Researcher: The target is dITP/XTP pyrophosphatase from the Bacteroidota/Chlorobiota group: MFLATGNPDKRAELQELLTPLGIPLQCIADLAEQERLDVVEDAPTLLGNAIKKARFWAQHQSTDAIADDTGLFVELLDGAPGVFSARYAGPEATYQDNVTKLLKEVRTALKTKELPLSTPIKAHFATVMVLARHVDQRIQIHAVEGRCEGVLVPTPRGAKGFGYDPIFVPNTPAESHKTFAELKPDQKNEVSHRARAVQMLVSVIREQTLKTRR

The starting minibinder is: MTSRMELGDDVEITFVRDDDGEPTPEVFIEALLAMPDPEVKADDDGDAVITFLLERPSDPDNPKEVSVNLDNGEVIEDEDGRVQLRYNDKVFPV

Folding the sequences together gives this model.
Amino acid sequence: MFLATGNPDKRAELQELLTPLGIPLQCIADLAEQERLDVVEDAPTLLGNAIKKARFWAQHQSTDAIADDTGLFVELLDGAPGVFSARYAGPEATYQDNVTKLLKEVRTALKTKELPLSTPIKAHFATVMVLARHVDQRIQIHAVEGRCEGVLVPTPRGAKGFGYDPIFVPNTPAESHKTFAELKPDQKNEVSHRARAVQMLVSVIREQTLKTRR
Amino acid sequence: MTSRMELGDDVEITFVRDDDGEPTPEVFIEALLAMPDPEVKADDDGDAVITFLLERPSDPDNPKEVSVNLDNGEVIEDEDGRVQLRYNDKVFPV
Repeated sequence: MFLATGNPDKRAELQELLTPLGIPLQCIADLAEQERLDVVEDAPTLLGNAIKKARFWAQHQSTDAIADDTGLFVELLDGAPGVFSARYAGPEATYQDNVTKLLKEVRTALKTKELPLSTPIKAHFATVMVLARHVDQRIQIHAVEGRCEGVLVPTPRGAKGFGYDPIFVPNTPAESHKTFAELKPDQKNEVSHRARAVQMLVSVIREQTLKTRR
Repeated sequence: MTSRMELGDDVEITFVRDDDGEPTPEVFIEALLAMPDPEVKADDDGDAVITFLLERPSDPDNPKEVSVNLDNGEVIEDEDGRVQLRYNDKVFPV
């Protein structure tokens, strides 16, 4: 099975989740440098971007391929940054640039709506994972969506994880109050959007394997 | 919750979400527009048609054109003259 992500942080987290499940993975990083092609992620949704990546690599590698797209959706900002999460502060943005911009936009929105700066900022992460398979001249697209509900904190805390993790506090477990960046990797993997998506995708793969054998 | 679409012997799309929301036909439009070289045009009756190229590993030099008719779809243009699809009051860029 081919893991179609060029993001080393996503790859590491997906490998941690998939390896214990006995799913052997080949990655883009295992290819020769000139064979590491970029798929244009210009779809307006996580689903569209994940399908573009998965279908491209399934064809290019002549194998089953898994891709993902992930976003942070902030209720106060009408779902922003959403599909634009990785490039929220621009195409060259670092994780820190994106976090800084997001916290600024939240403060501006609170002021514009005349809400206290202490207002809880509801958000969720979502990951869409896509398995693309070629079977009997047919393409099969199996998509799953995992979510993690939480709130944003106004000041980054913790150094683990990546992306928006330092400002996102998952609702579960309720008494934790720790950001994703304060959690140990195994603790994050118990509740994360990506872990939930992997669990759903594994169920889809197992169901398809049983159908194929019959 | 599982939603499923099939286009003859060419395409199967399955979507499963982590919530109890009902799947909508719009998710399948997103999937079709994520296929290779998508186009949207009006047919002779004015209905929207999505076409795309299906590449197949067994015959990679001869992709198959797949067409899907949308009874309630409308072809429109944005401010820059770019083609868009309207379906169930949602607008999809192409």

Modeller: Every structure and outcome here is a computed prediction, not a laboratory measurement.

Researcher: Binder loop residue M35 rests against target I141, and strand residue L54 against target I139. Can M35F+L54V out-bind the starting design?

Modeller: Yes, it is predicted to, and it becomes the incumbent, the design to build on. F35 meets target R55 and I139, while V54 only grazes I139. The aromatic ring may fill this patch better, though neither mutation is tested alone.

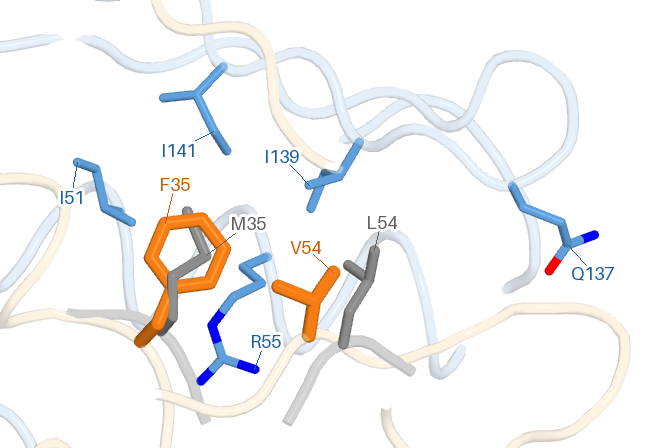
M35F+L54V near target I51, R55, I139 and I141, with old side chains gray, new ones orange and target residues blue. Each close-up shows one of several predicted models, with close polar atoms joined by dashes; only those that persist from model to model count as bonds in the text.

Researcher: Binder E6 and D18 form salt bridges with target R138 and R196 respectively, and I13 touches target I141. Is binding gained or reduced with E6R+I13R+D18Y?

Modeller: Greatly reduced, by prediction, and no reliable pose emerges. Removing two acids and putting a charge against isoleucine are plausible causes.

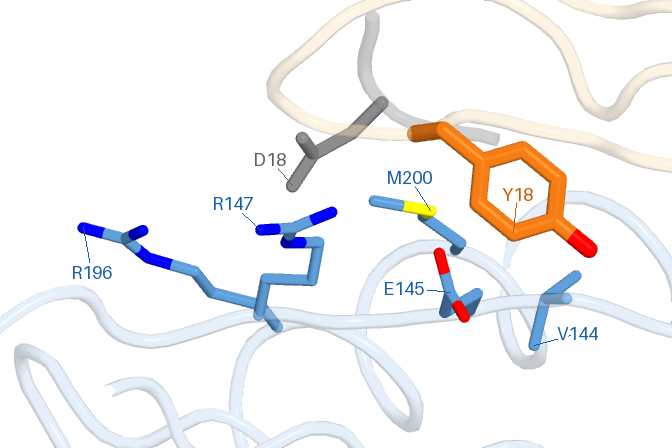
D18Y near target E145, R147, R196 and M200.

Researcher: Binder strand residues E6 and E12 both pair with target R138, while F35 meets target R55 and I139. Does E6D+E12D+F35M give the target a stronger partner?

Modeller: No, a much weaker predicted one. Both salt bridges vanish, although D12 keeps its backbone hydrogen bonds, and M35 contacts only target I139. Aspartate may be too short to present its charge here.

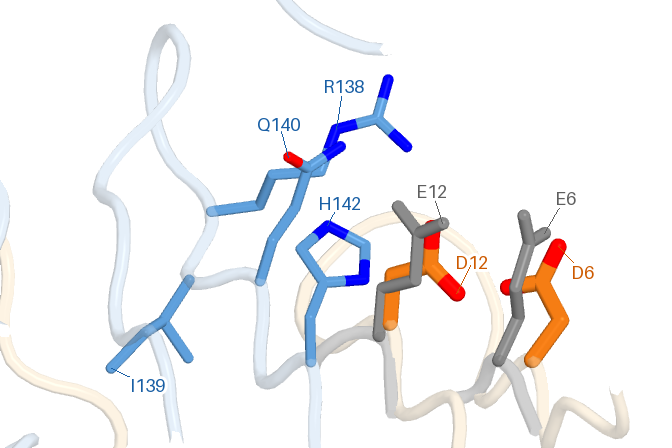
E6D+E12D near target R138, I139 and Q140.

Researcher: Binder V16 pairs its backbone with target A143 and E145, helix residue A34 touches target G48 and I51, and loop residue P36 touches target R55. Should I expect V16M+A34L+P36D to boost binding?

Modeller: No, expect a steep decline. M16 adds target V144 and M200, and L34 adds target K52 and a backbone bond to R55, but D36 hardly reaches R55. Bulk at position 34 or the loss of proline's rigidity may outweigh the additions.

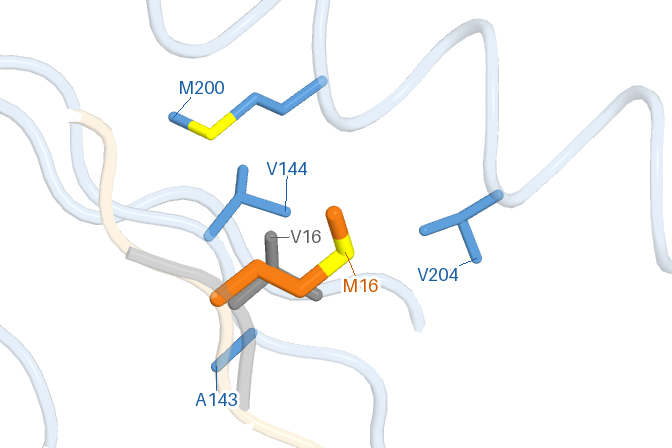
V16M near target A143, V144, M200 and V204.

Researcher: Binder V16 has that backbone pairing, loop residue S58 grazes target Q137, and strand residue K90 has no stable contact. What is the net effect of V16M+S58D+K90R?

Modeller: A net gain in predicted binding, making this the incumbent. M16 keeps the pairing and reaches target helix residue M200, D58 makes no lasting contact, and R90 skims target T45. Methionine's longer nonpolar chain plausibly helps, but its share isn't isolated. The previous loss now looks more attributable to A34L or P36D.

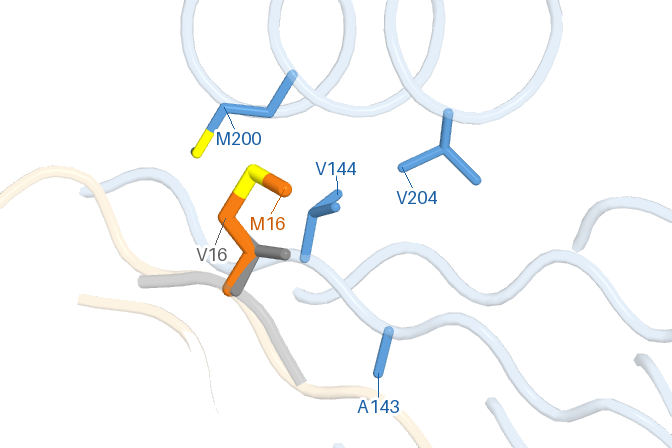
V16M beside target A143, V144, M200 and V204.

Researcher: Binder E12 bridges to target R138 and hydrogen-bonds to Q140, while loop residue P57 leans on target H134. Would E12K+P57G tighten or loosen the grip?

Modeller: Loosen it severely, in the prediction, leaving no dependable pose. Lysine could repel target R138, and glycine could slacken the loop.

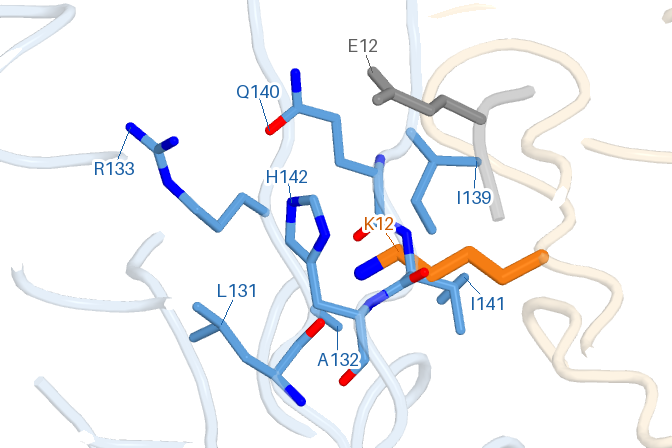
E12K laid onto the earlier design's pose, near target I139, Q140 and H142.

Researcher: Can E12D+A34Q out-bind the incumbent? It alters the same glutamate and the alanine facing target G48 and I51.

Modeller: No, it is predicted to fall far short. D12 still touches target R138 and Q140, but without the salt bridge or side-chain hydrogen bond. Q34 reaches target A43 and K52 but leaves I51. Either the shorter acid or the bulkier helix residue could be responsible.

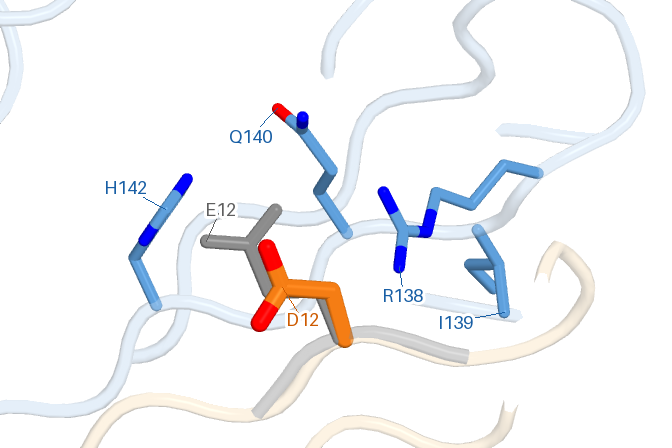
E12D near target R138, Q140 and H142.

Researcher: Binder G8, in a loop, makes a backbone hydrogen bond to target R138. Helix residue E30 touches target T45, and P36 target R55. Is binding gained or reduced with G8N+E30A+P36R?

Modeller: Sharply reduced, as modelled. All three replacements only brush those partners, and binder F35 loses target R55. The loops may depend on the backbone shapes that glycine and proline allow.

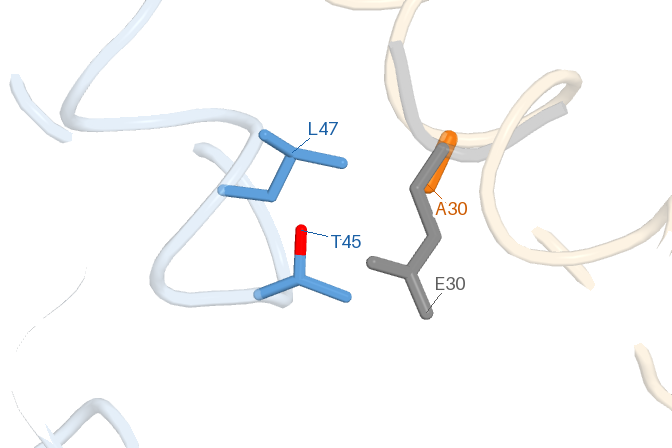
E30A near target T45 and L47.

Researcher: Binder E12 and T14 pair with the target strand at I139, I141 and A143, and T14 also hydrogen-bonds to target H142. Binder E55 forms a salt bridge with target R55. What is the net effect of E12F+T14G+E55D?

Modeller: A large predicted loss, with a different pose. F12 and G14 have no persistent contacts, and D55 just brushes target R138. Lost polar bonds and a flexible glycine probably undermine the strand pairing.

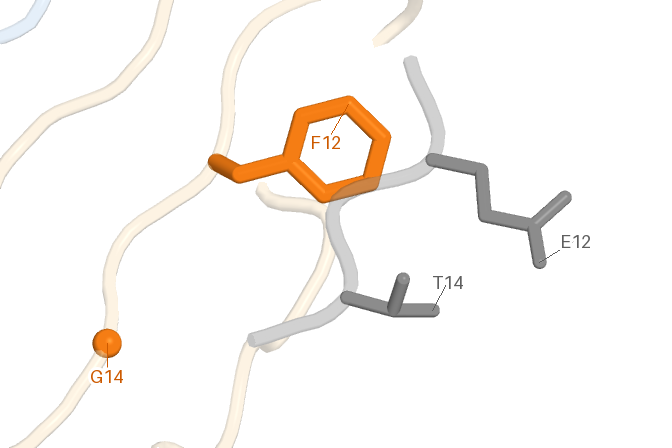
E12F+T14G with the old binder laid onto the new pose and no target residue near enough to draw.

Researcher: Binder G8 and E12 hold target R138, and A34 faces target G48 and I51. Does G8E+E12Y+A34Q make a stronger partner?

Modeller: No, a far weaker one is predicted. E8 scarcely reaches target R138, Y12 lies against target R138, Q140 and H142, and Q34 again leaves target I51. Aromatic contact may be a poor substitute for glutamate's charge pairing.

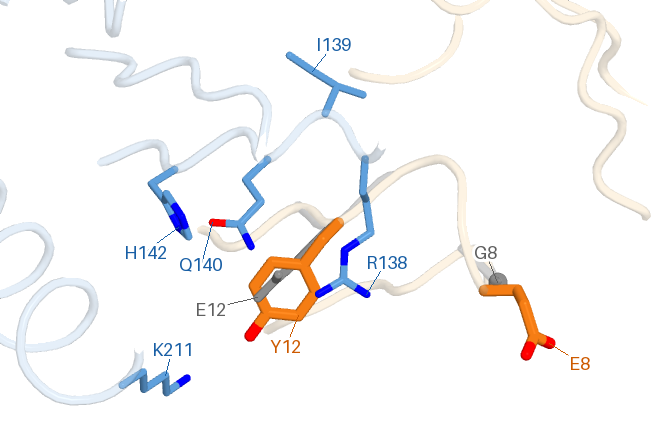
G8E+E12Y near target R138, Q140 and H142.

Researcher: Binder E30 touches target T45, and binder loop residue E55 meets target R55 and Q59. Should I expect a boost from E30S+E55R?

Modeller: No, expect a large decline. Contacts with target T45 and Q59 persist, but the salt bridge goes, as do hydrogen bonds from binder G8 and T14. The new arginine may repel the target's R55.

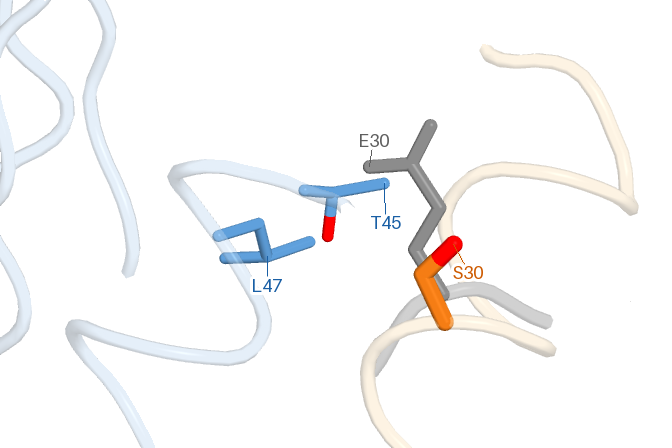
E30S near target T45 and L47.

Researcher: Binder strand residues V11 and I13 sit against target I139 and I141. Would V11W+I13S tighten or loosen the grip?

Modeller: Loosen it greatly, as modelled. The pose shifts: W11 grazes target I139, whose backbone now pairs with S13, and binder F15 pairs with target I141. The strand seems to slip, perhaps because medium-sized nonpolar side chains keep it aligned.

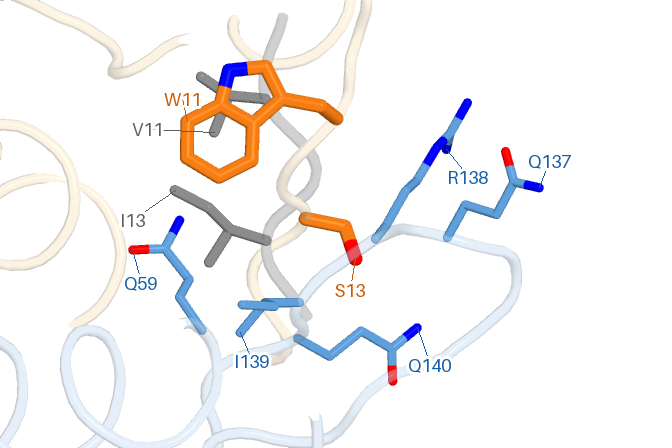
V11W+I13S near target R138, I139 and Q140, with the old binder laid onto the new pose.

Researcher: Binder E30 and P36 touch target T45 and R55, while helix residue A31 skims target L47 and I51. Can E30Q+A31L+P36W out-bind the incumbent?

Modeller: No, it falls far short in the prediction. There is no trustworthy pose, so crowding by leucine and tryptophan is only a guess.

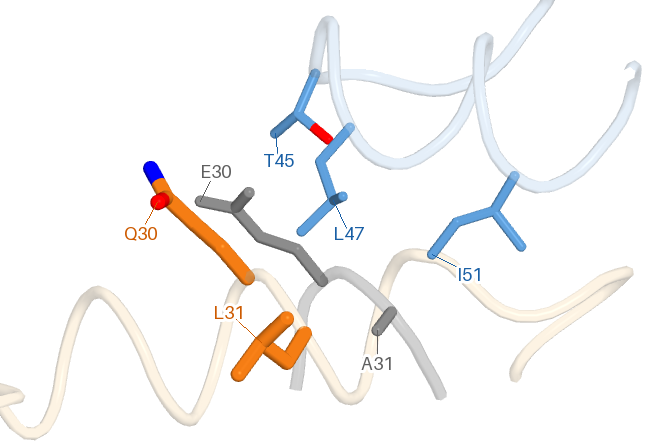
E30Q+A31L near target T45, L47 and I51.

Researcher: In the incumbent, E6 only grazes target R138, and E30 rests on target T45. Is binding gained or reduced with E6W+E30D?

Modeller: Heavily reduced, by prediction, with the binder's placement uncertain. Those modest original contacts don't explain so large a loss.

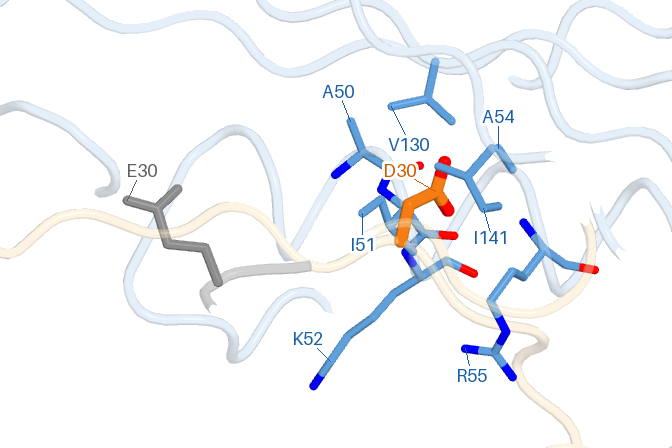
E30D laid onto the earlier design's pose, near target I51, K52 and R55.

Researcher: Binder E6 skims target R138, A31 skims target L47 and I51, and strand residue P93 lies against target P44. Does E6T+A31V+P93L make a stronger partner?

Modeller: No, a much weaker predicted one. T6 stays marginal and V31 settles against target L47 and I51, but L93 loses target P44, and binder I13 and F15 lose target I141 and E145 respectively. Extra bulk at position 31 may wedge neighboring contacts apart.

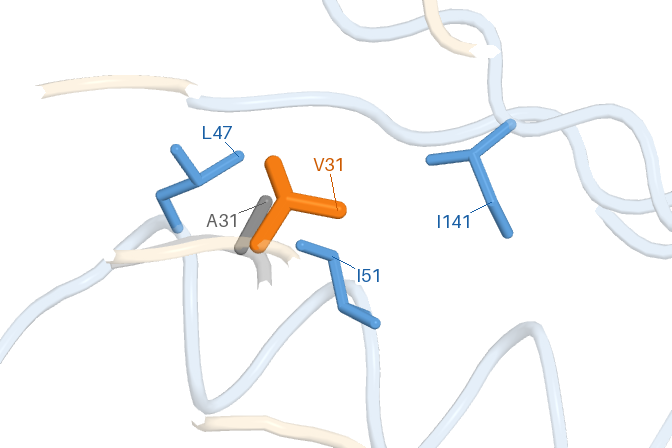
A31V near target L47, I51 and I141.

Researcher: Which design is best overall?

Modeller: The predictions favor M35F+L54V+V16M+S58D+K90R, which has a confidently modelled interface: MTSRMELGDDVEITFMRDDDGEPTPEVFIEALLAFPDPEVKADDDGDAVITFLVERPDDPDNPKEVSVNLDNGEVIEDEDGRVQLRYNDRVFPV

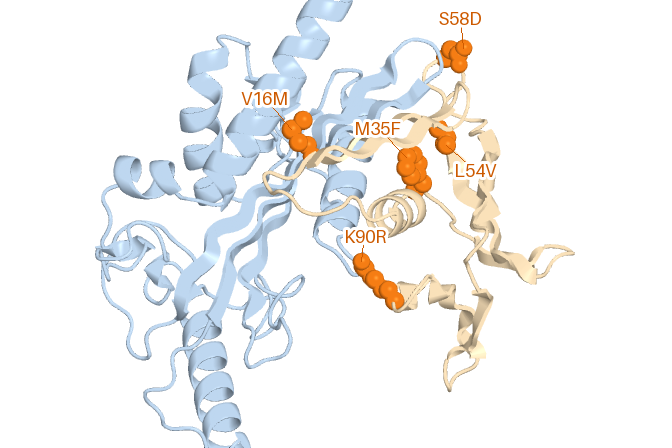
The final complex, with the target pale blue, the binder pale orange and side chains that differ from the start as orange spheres.

Researcher: What does this target want from a binder?

Modeller: The predictions favor a binder strand, D10 to M16, paired along target I139 to E145. Since mutations come in groups, individual preferences are inferences. They point to glutamate at binder position 12 for target R138 and Q140, threonine at 14 for target H142, branched nonpolar residues at 11 and 13, and methionine at 16 for target M200.

Around that strand, they favor binder F35 against target R55 and I139, binder E55 opposite target R55, and E30 by target T45, with G8 and the prolines at 36, 57 and 93 retained. They disfavor shortening or replacing the interface glutamates, enlarging binder A31 or A34, and adding contacts at the expense of the strand's fit.